Nanobody variants against an alphaproteobacterial arginine transporter

The target is an arginine transporter from Alphaproteobacteria, possibly a single domain of it.

Target sequence: MKTFAFAAALAVFSVPVIEAHAGPIESACLRSDRPGASRGLCGCIQNAADLTLTRGDQKQAARFFRDPHEAQEVRQSDRRRDAAFWERYRRFGATAEAFCS

Starting nanobody (VHH): DVQLVESGGGLVQPGGSLRLSCAASGFTSLLYMLGWFRQAPGKEREFIGAIIWFLGITYYADSEQGRFTISRDNSKNTLYLQMNSLRPEDTAVYYCAKRKPGILDYTDPENYGYWGQGTLVTVSS

Co-folded model of the target and the binder:
Amino acid sequence: MKTFAFAAALAVFSVPVIEAHAGPIESACLRSDRPGASRGLCGCIQNAADLTLTRGDQKQAARFFRDPHEAQEVRQSDRRRDAAFWERYRRFGATAEAFCS
Amino acid sequence: DVQLVESGGGLVQPGGSLRLSCAASGFTSLLYMLGWFRQAPGKEREFIGAIIWFLGITYYADSEQGRFTISRDNSKNTLYLQMNSLRPEDTAVYYCAKRKPGILDYTDPENYGYWGQGTLVTVSS
């Protein structure tokens, strides 16, 4: 009797799980209570943010979902830095509305 | 069907204030822009400002110097235009309108596909 025990080595290929990090705008959008905030819509809005806003801008804009008073303060600010941010933020909004609706 | 109905127009003294309302309904998308325009007698429609409803982002004509404020009430589906320090030159029919999708320019009336009937504002001593 010849017994060949083939130890089948199960090679577990660890496929790296590519963790899809929702950007700051997409995350804030999905946490909103607005009806229709979906992964599709919020992802499209994030793409518009990537085209029009710096990463720092996106962190600031994400706070506006939580604190609309802060957005009003920035809009009314006479600081040059805030005026420049506000122009990019307005372009972000127009881009998102034009291509995500 | 998209429906836009303005209200709140009337006669007001110079220096006075008035709040216009636009009742909005029939939208199939949540990401849309509503605009305020006005038309004085013998003139073309003039952009005042706009809002992206979902985002709450407001836009104002460069000629508007802080006298007008756009806001919304989600629970009532109503757009507002608060007008302060009114002048006789503000006399016009005021319209709300919905922008056509896929267009970046928000100031040209031709880029708006739906219009309310308008509400008359008269500023006179």

The site centres on the target's helical stretch from Y89 to C100, which includes the acidic E97 and is followed by S101. Nearby are the nonpolar C29, L41, I45 and F65, and a loop from R34 to A37. All structures and binding effects here come from computation, not measurement. Each candidate carries one binder mutation and is compared with the parent sequence, the best design up to that point.

1. F54Q in the binder's CDR2 is predicted to disfavor binding. F54 lies against target C29, R34, A37 and I45, with a backbone hydrogen bond to R34. The glutamine variant cannot be placed reliably, so its contacts are unknown, but a polar amide probably suits this largely nonpolar patch poorly.

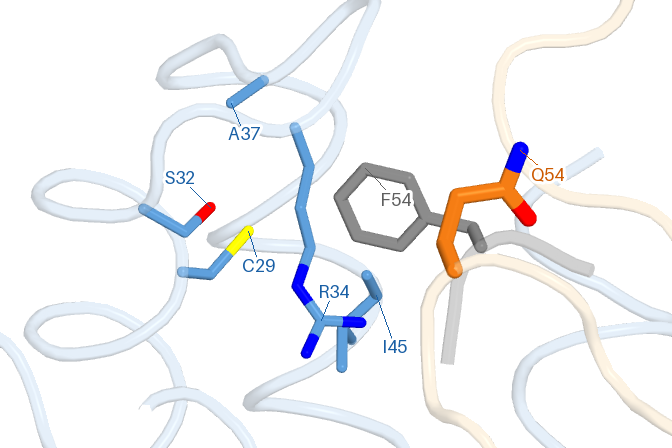
F54Q, with the old side chain in gray, the new one in orange, and target C29, S32, R34, A37 and I45 in blue. These views use one predicted model apiece and draw its polar contacts as dashes; the discussion ignores those that don't recur across predictions.

2. With G102D in CDR3, the binder is expected to hold the target about as firmly. Glycine forms a backbone-to-backbone hydrogen bond with target A98, whereas aspartate only grazes that residue. The bond appears dispensable, though the parent sequence keeps G102.

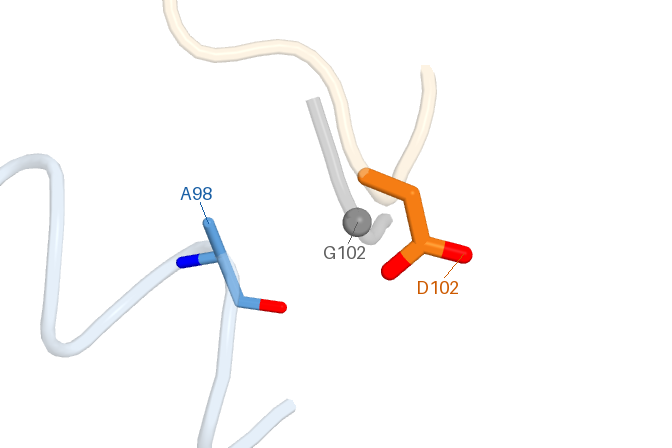
G102D beside target A98.

3. Predicted affinity for G102R shows little departure from the parent sequence. Arginine also gives up the hydrogen bond, just brushing target A98 and S101, and binder L31 loses target C100. Either charge seems tolerated, perhaps because neither side chain engages much. G102 stays.

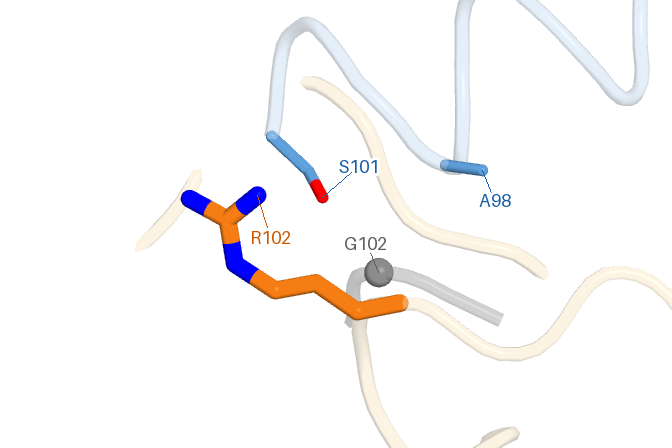
G102R with target A98 and S101.

4. R99K in CDR3 favors binding in the model. Arginine forms a salt bridge with target E97, and lysine keeps it while also packing against the glutamate. Its slimmer, flexible end may settle more closely than a broad guanidinium group. R99K enters the parent sequence.

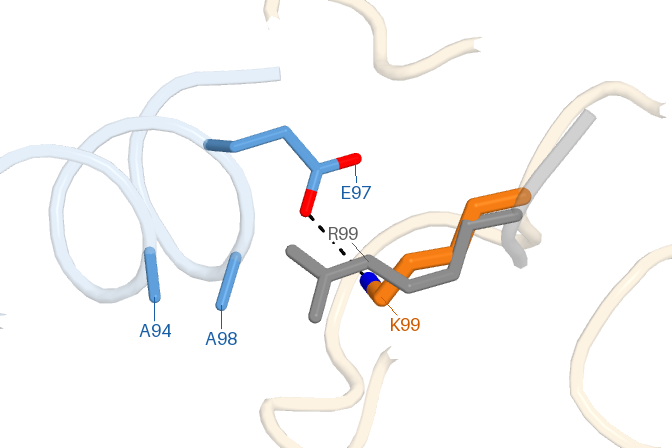
R99K with target A94, E97 and A98.

5. With K99I, the binder is predicted to hold the target far less firmly. Short and uncharged, isoleucine scarcely reaches target E97 and cannot form the salt bridge. Binder G102 also loses its bond to target A98, suggesting that the charge pair helps position CDR3. K99 is retained.

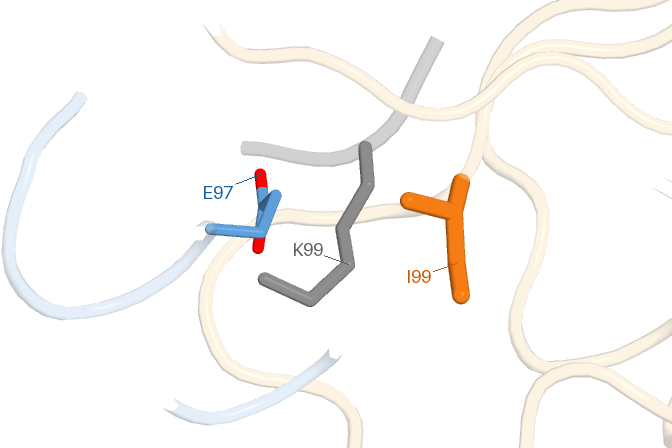
K99I beside target E97.

6. Computed affinity for I52T in CDR2 improves over the parent sequence. Isoleucine presses against target G93 and E97, while threonine touches them only lightly, and binder L55 gains contact with target F92. The smaller side chain may let the loop sit better against the helix. I52T is carried forward.

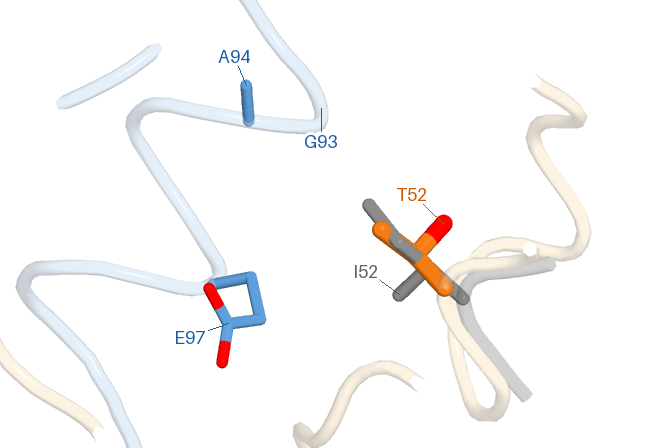
I52T with target G93, A94 and E97.

7. P101Y in CDR3 is predicted to disfavor binding strongly. Proline only skims target E97, A98 and S101, and the variant has no dependable modelled placement, so contacts do not explain the drop. Proline may maintain the loop's shape, or tyrosine may simply be too large.

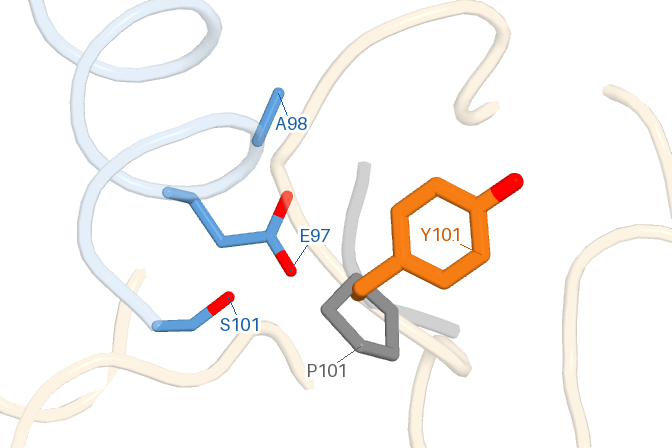
P101Y laid onto the parent's pose, with target E97, A98 and S101.

8. With L55N in CDR2, the modelled hold on the target is much weaker. Leucine nestles against target I45, F65 and F92, but asparagine makes only glancing contact with Y89 and G93. Binder F54 loses target A37 and L41, and binder L104 loses T95, although binder P101 gains S101. An amide is probably a poor partner for this hydrophobic cluster.

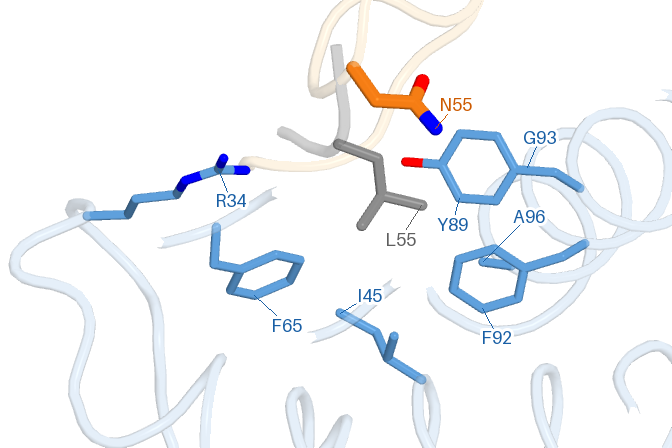
L55N among target residues including I45, F65, Y89, F92 and G93.

9. Expected affinity for S29Y in CDR1 is about level with the parent sequence. Serine hardly meets target S101, while tyrosine rests against it. Extra contact with this terminal residue seems to add little, and S29 stays.

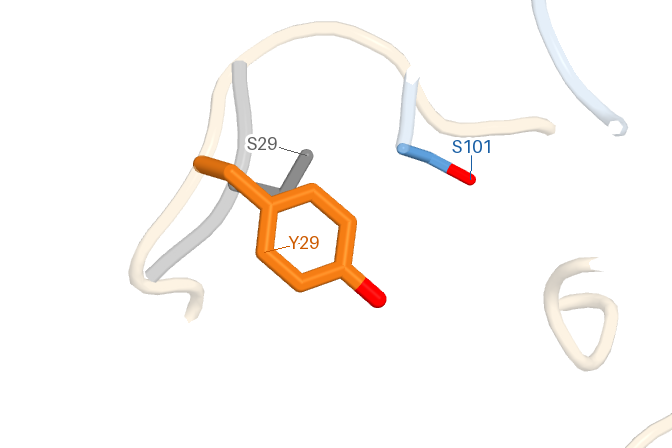
S29Y beside target S101.

10. T52A disfavors binding in the prediction. Alanine keeps threonine's faint contact with target G93 but not with E97. Binder F54, L55 and K99 lose packing against target A37, I45 and E97, respectively, while binder L31 gains S101. Taken with I52T, this suggests that threonine's intermediate size, or its hydroxyl, suits the position.

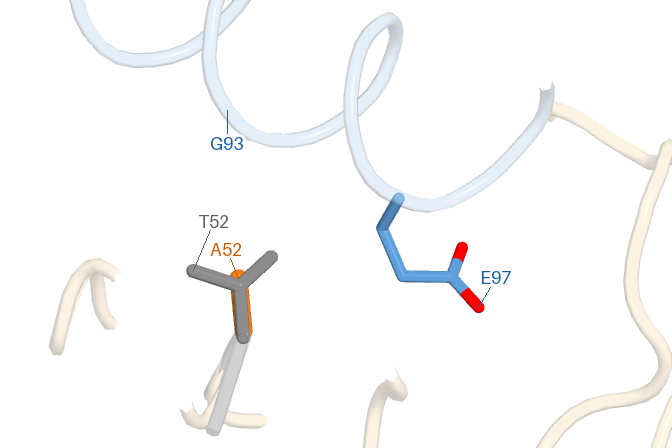
T52A with target G93 and E97.

11. With K99Y, the binder is expected to hold the target far less firmly. The salt bridge to target E97 disappears, and tyrosine finds no lasting contact. Binder M33, G102 and L104 also lose their interactions with target E97, A98 and T95, respectively. As with isoleucine, the missing positive charge is the likely cause.

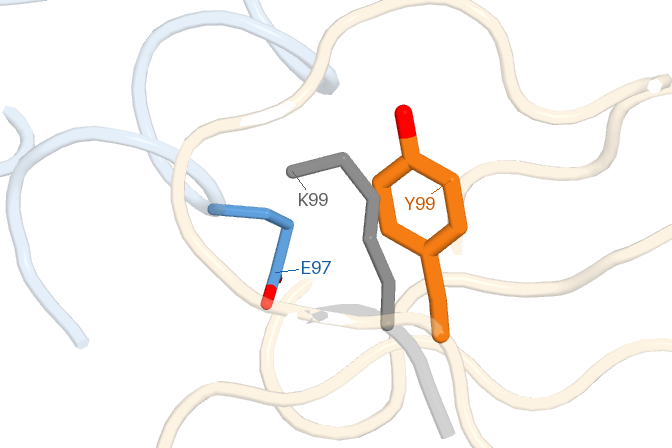
K99Y with target E97.

12. Predicted affinity for L55Y declines sharply from the parent sequence. Tyrosine meets the same target residues as leucine: I45, F65 and F92. However, binder F54 loses target A37 and L41, and binder I57 loses F92. The larger, hydroxyl-bearing ring may keep its own contacts by displacing its neighbours, and L55 remains.

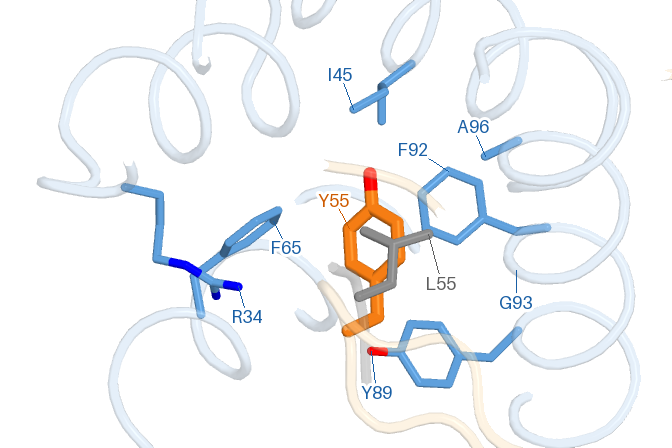
L55Y among target residues including I45, F65 and F92.

13. Y59I in CDR2 has a roughly neutral influence on computed binding. Tyrosine lies against target R90 and A94 and hydrogen bonds to their backbone. Isoleucine keeps only the packing with R90, while binder T52 settles against target G93. The hydrogen bonds may be worth little, or their loss may be offset. Y59 stays.

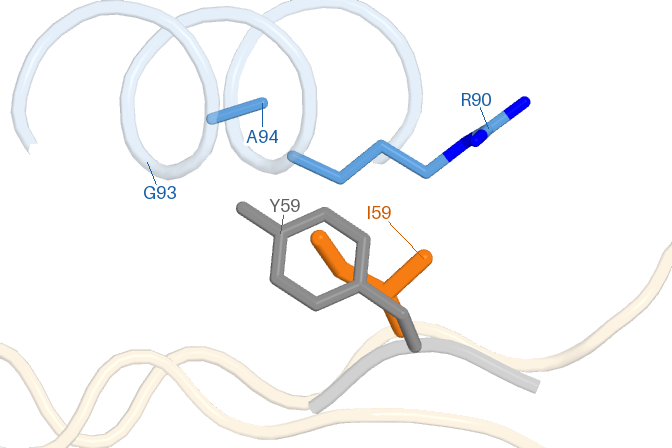
Y59I with target R90, G93 and A94.

14. With F54Q, now on a parent sequence carrying I52T/R99K, the predicted hold is far weaker. Phenylalanine here spans target C29, R34, A37, L41 and I45, whereas glutamine just grazes R34 and lacks the backbone hydrogen bond. Binder L55 loses target I45, and a new backbone hydrogen bond from binder L31 to target S101 does not compensate. Both F54Q candidates point to the ring as a hydrophobic anchor.

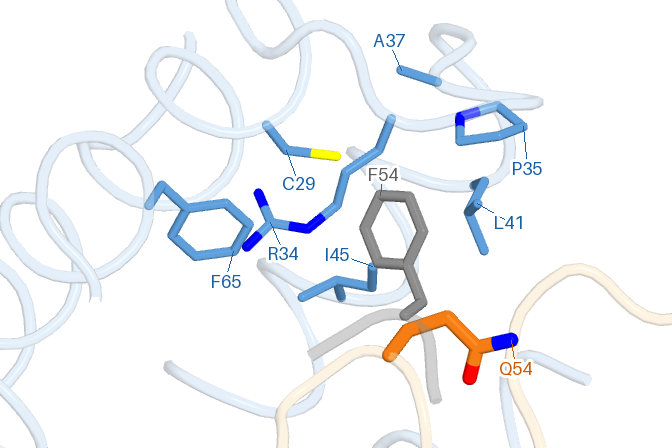
F54Q among target residues including C29, R34, A37, L41 and I45.

15. Modelled affinity for I57W in CDR2 falls far below the parent sequence. Isoleucine contacts target Y89, R90 and F92, and tryptophan drops R90. Binder S29, Y59 and P101 gain target S101, W86 and E97, respectively, but binder L31 and M33 lose E97 and binder L55 loses I45. The bulky indole probably shifts the binder away from more useful packing.

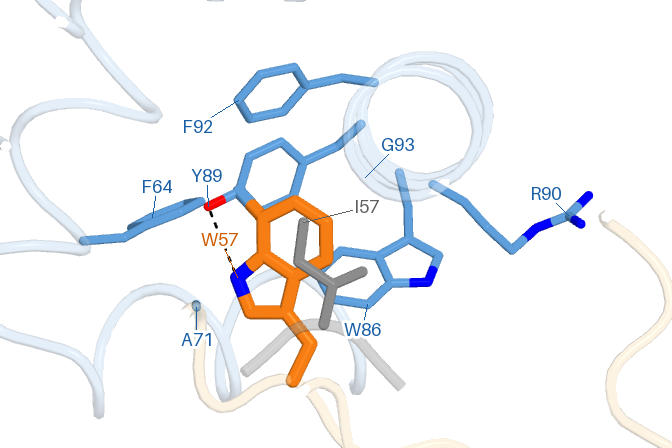
I57W among target residues including W86, Y89, R90 and F92.

16. I103A in CDR3 is predicted to disfavor binding. Both side chains have only marginal contact with target E97 and A98, so direct contacts explain little. Binder L104 loses target T95, hinting that isoleucine supports the loop's conformation. I103 is kept.

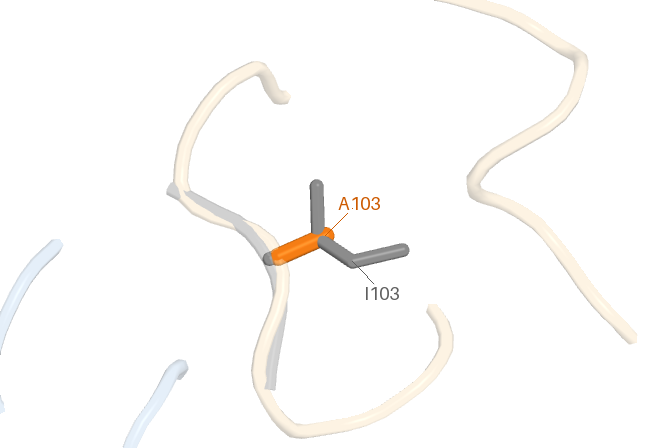
I103A, with no target residue near enough to be drawn.

17. With L104I in CDR3, the binder is expected to hold the target about as firmly. Leucine covers target T95, A98 and F99, and its isomer keeps only F99. The wider coverage appears unnecessary, so losing T95 is unlikely to explain I103A by itself. L104 stays.

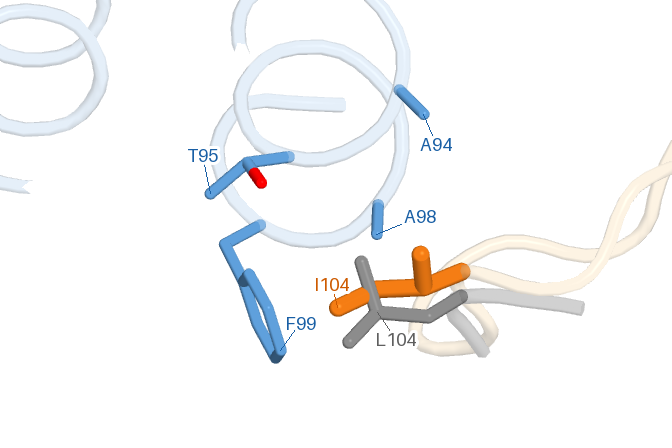
L104I with target A94, T95, A98 and F99.

18. Computed affinity for L30W in CDR1 is essentially that of the parent sequence. Leucine rests on target G36, and tryptophan extends to P35 as well. This loop surface may be too exposed to reward a large ring, and L30 is retained.

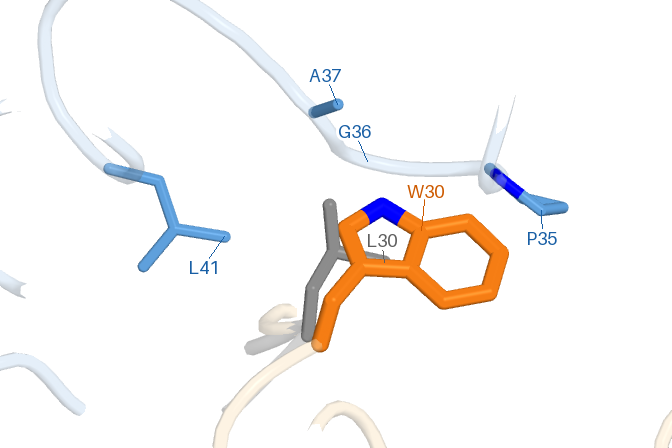
L30W with target P35, G36, A37 and L41.

19. L31F in CDR1 favors binding in the model. Leucine contacts target L41, I45, A96 and E97, and phenylalanine keeps these while reaching C100 and S101. The ring probably fills this mostly nonpolar space more completely. L31F is carried forward.

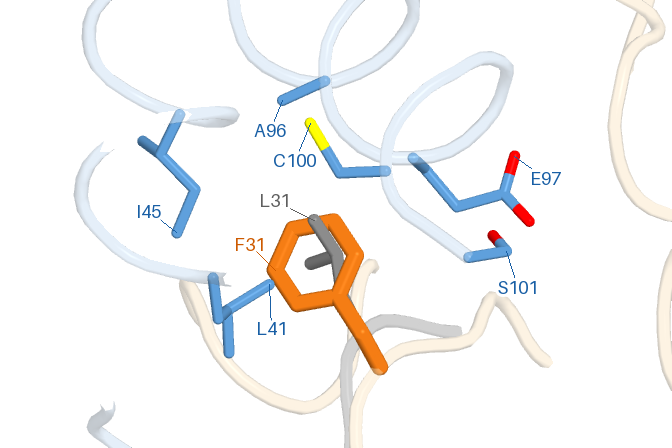
L31F with target L41, I45, A96, E97, C100 and S101.

The best design overall is L31F/I52T/R99K. It is predicted to bind far better than the start, and its interface is modelled with confidence.

Final sequence: DVQLVESGGGLVQPGGSLRLSCAASGFTSLFYMLGWFRQAPGKEREFIGAITWFLGITYYADSEQGRFTISRDNSKNTLYLQMNSLRPEDTAVYYCAKKKPGILDYTDPENYGYWGQGTLVTVSS

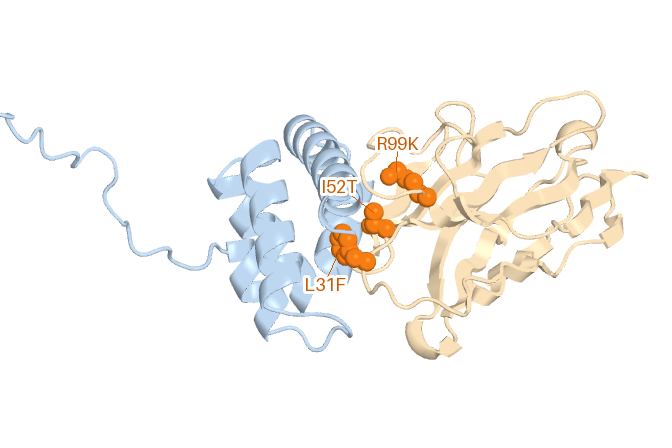
The whole final complex, with the target in pale blue, the binder in pale orange and the L31F/I52T/R99K side chains as orange spheres.

The predictions favor a binder that combines closely fitted hydrophobic packing with a salt bridge. Binder F31 and F54 supply aromatic rings around target L41 and I45, while binder L55 and I57 supply medium-sized aliphatic side chains against target F65, Y89 and F92. Target E97 calls for a positive charge at binder position 99, with lysine preferred to arginine. At binder position 52, close against the helix, threonine is favored over both isoleucine and alanine.

The predictions argue against polar amides at binder positions 54 and 55, large rings at 55 and 57, and uncharged replacements at 99. They also favor keeping binder P101 and I103, which may shape CDR3 despite making little contact. Binder positions 29, 30, 59, 102 and 104 accept the mutations tried without predicted gain, so adding or losing a contact matters only in certain parts of this site.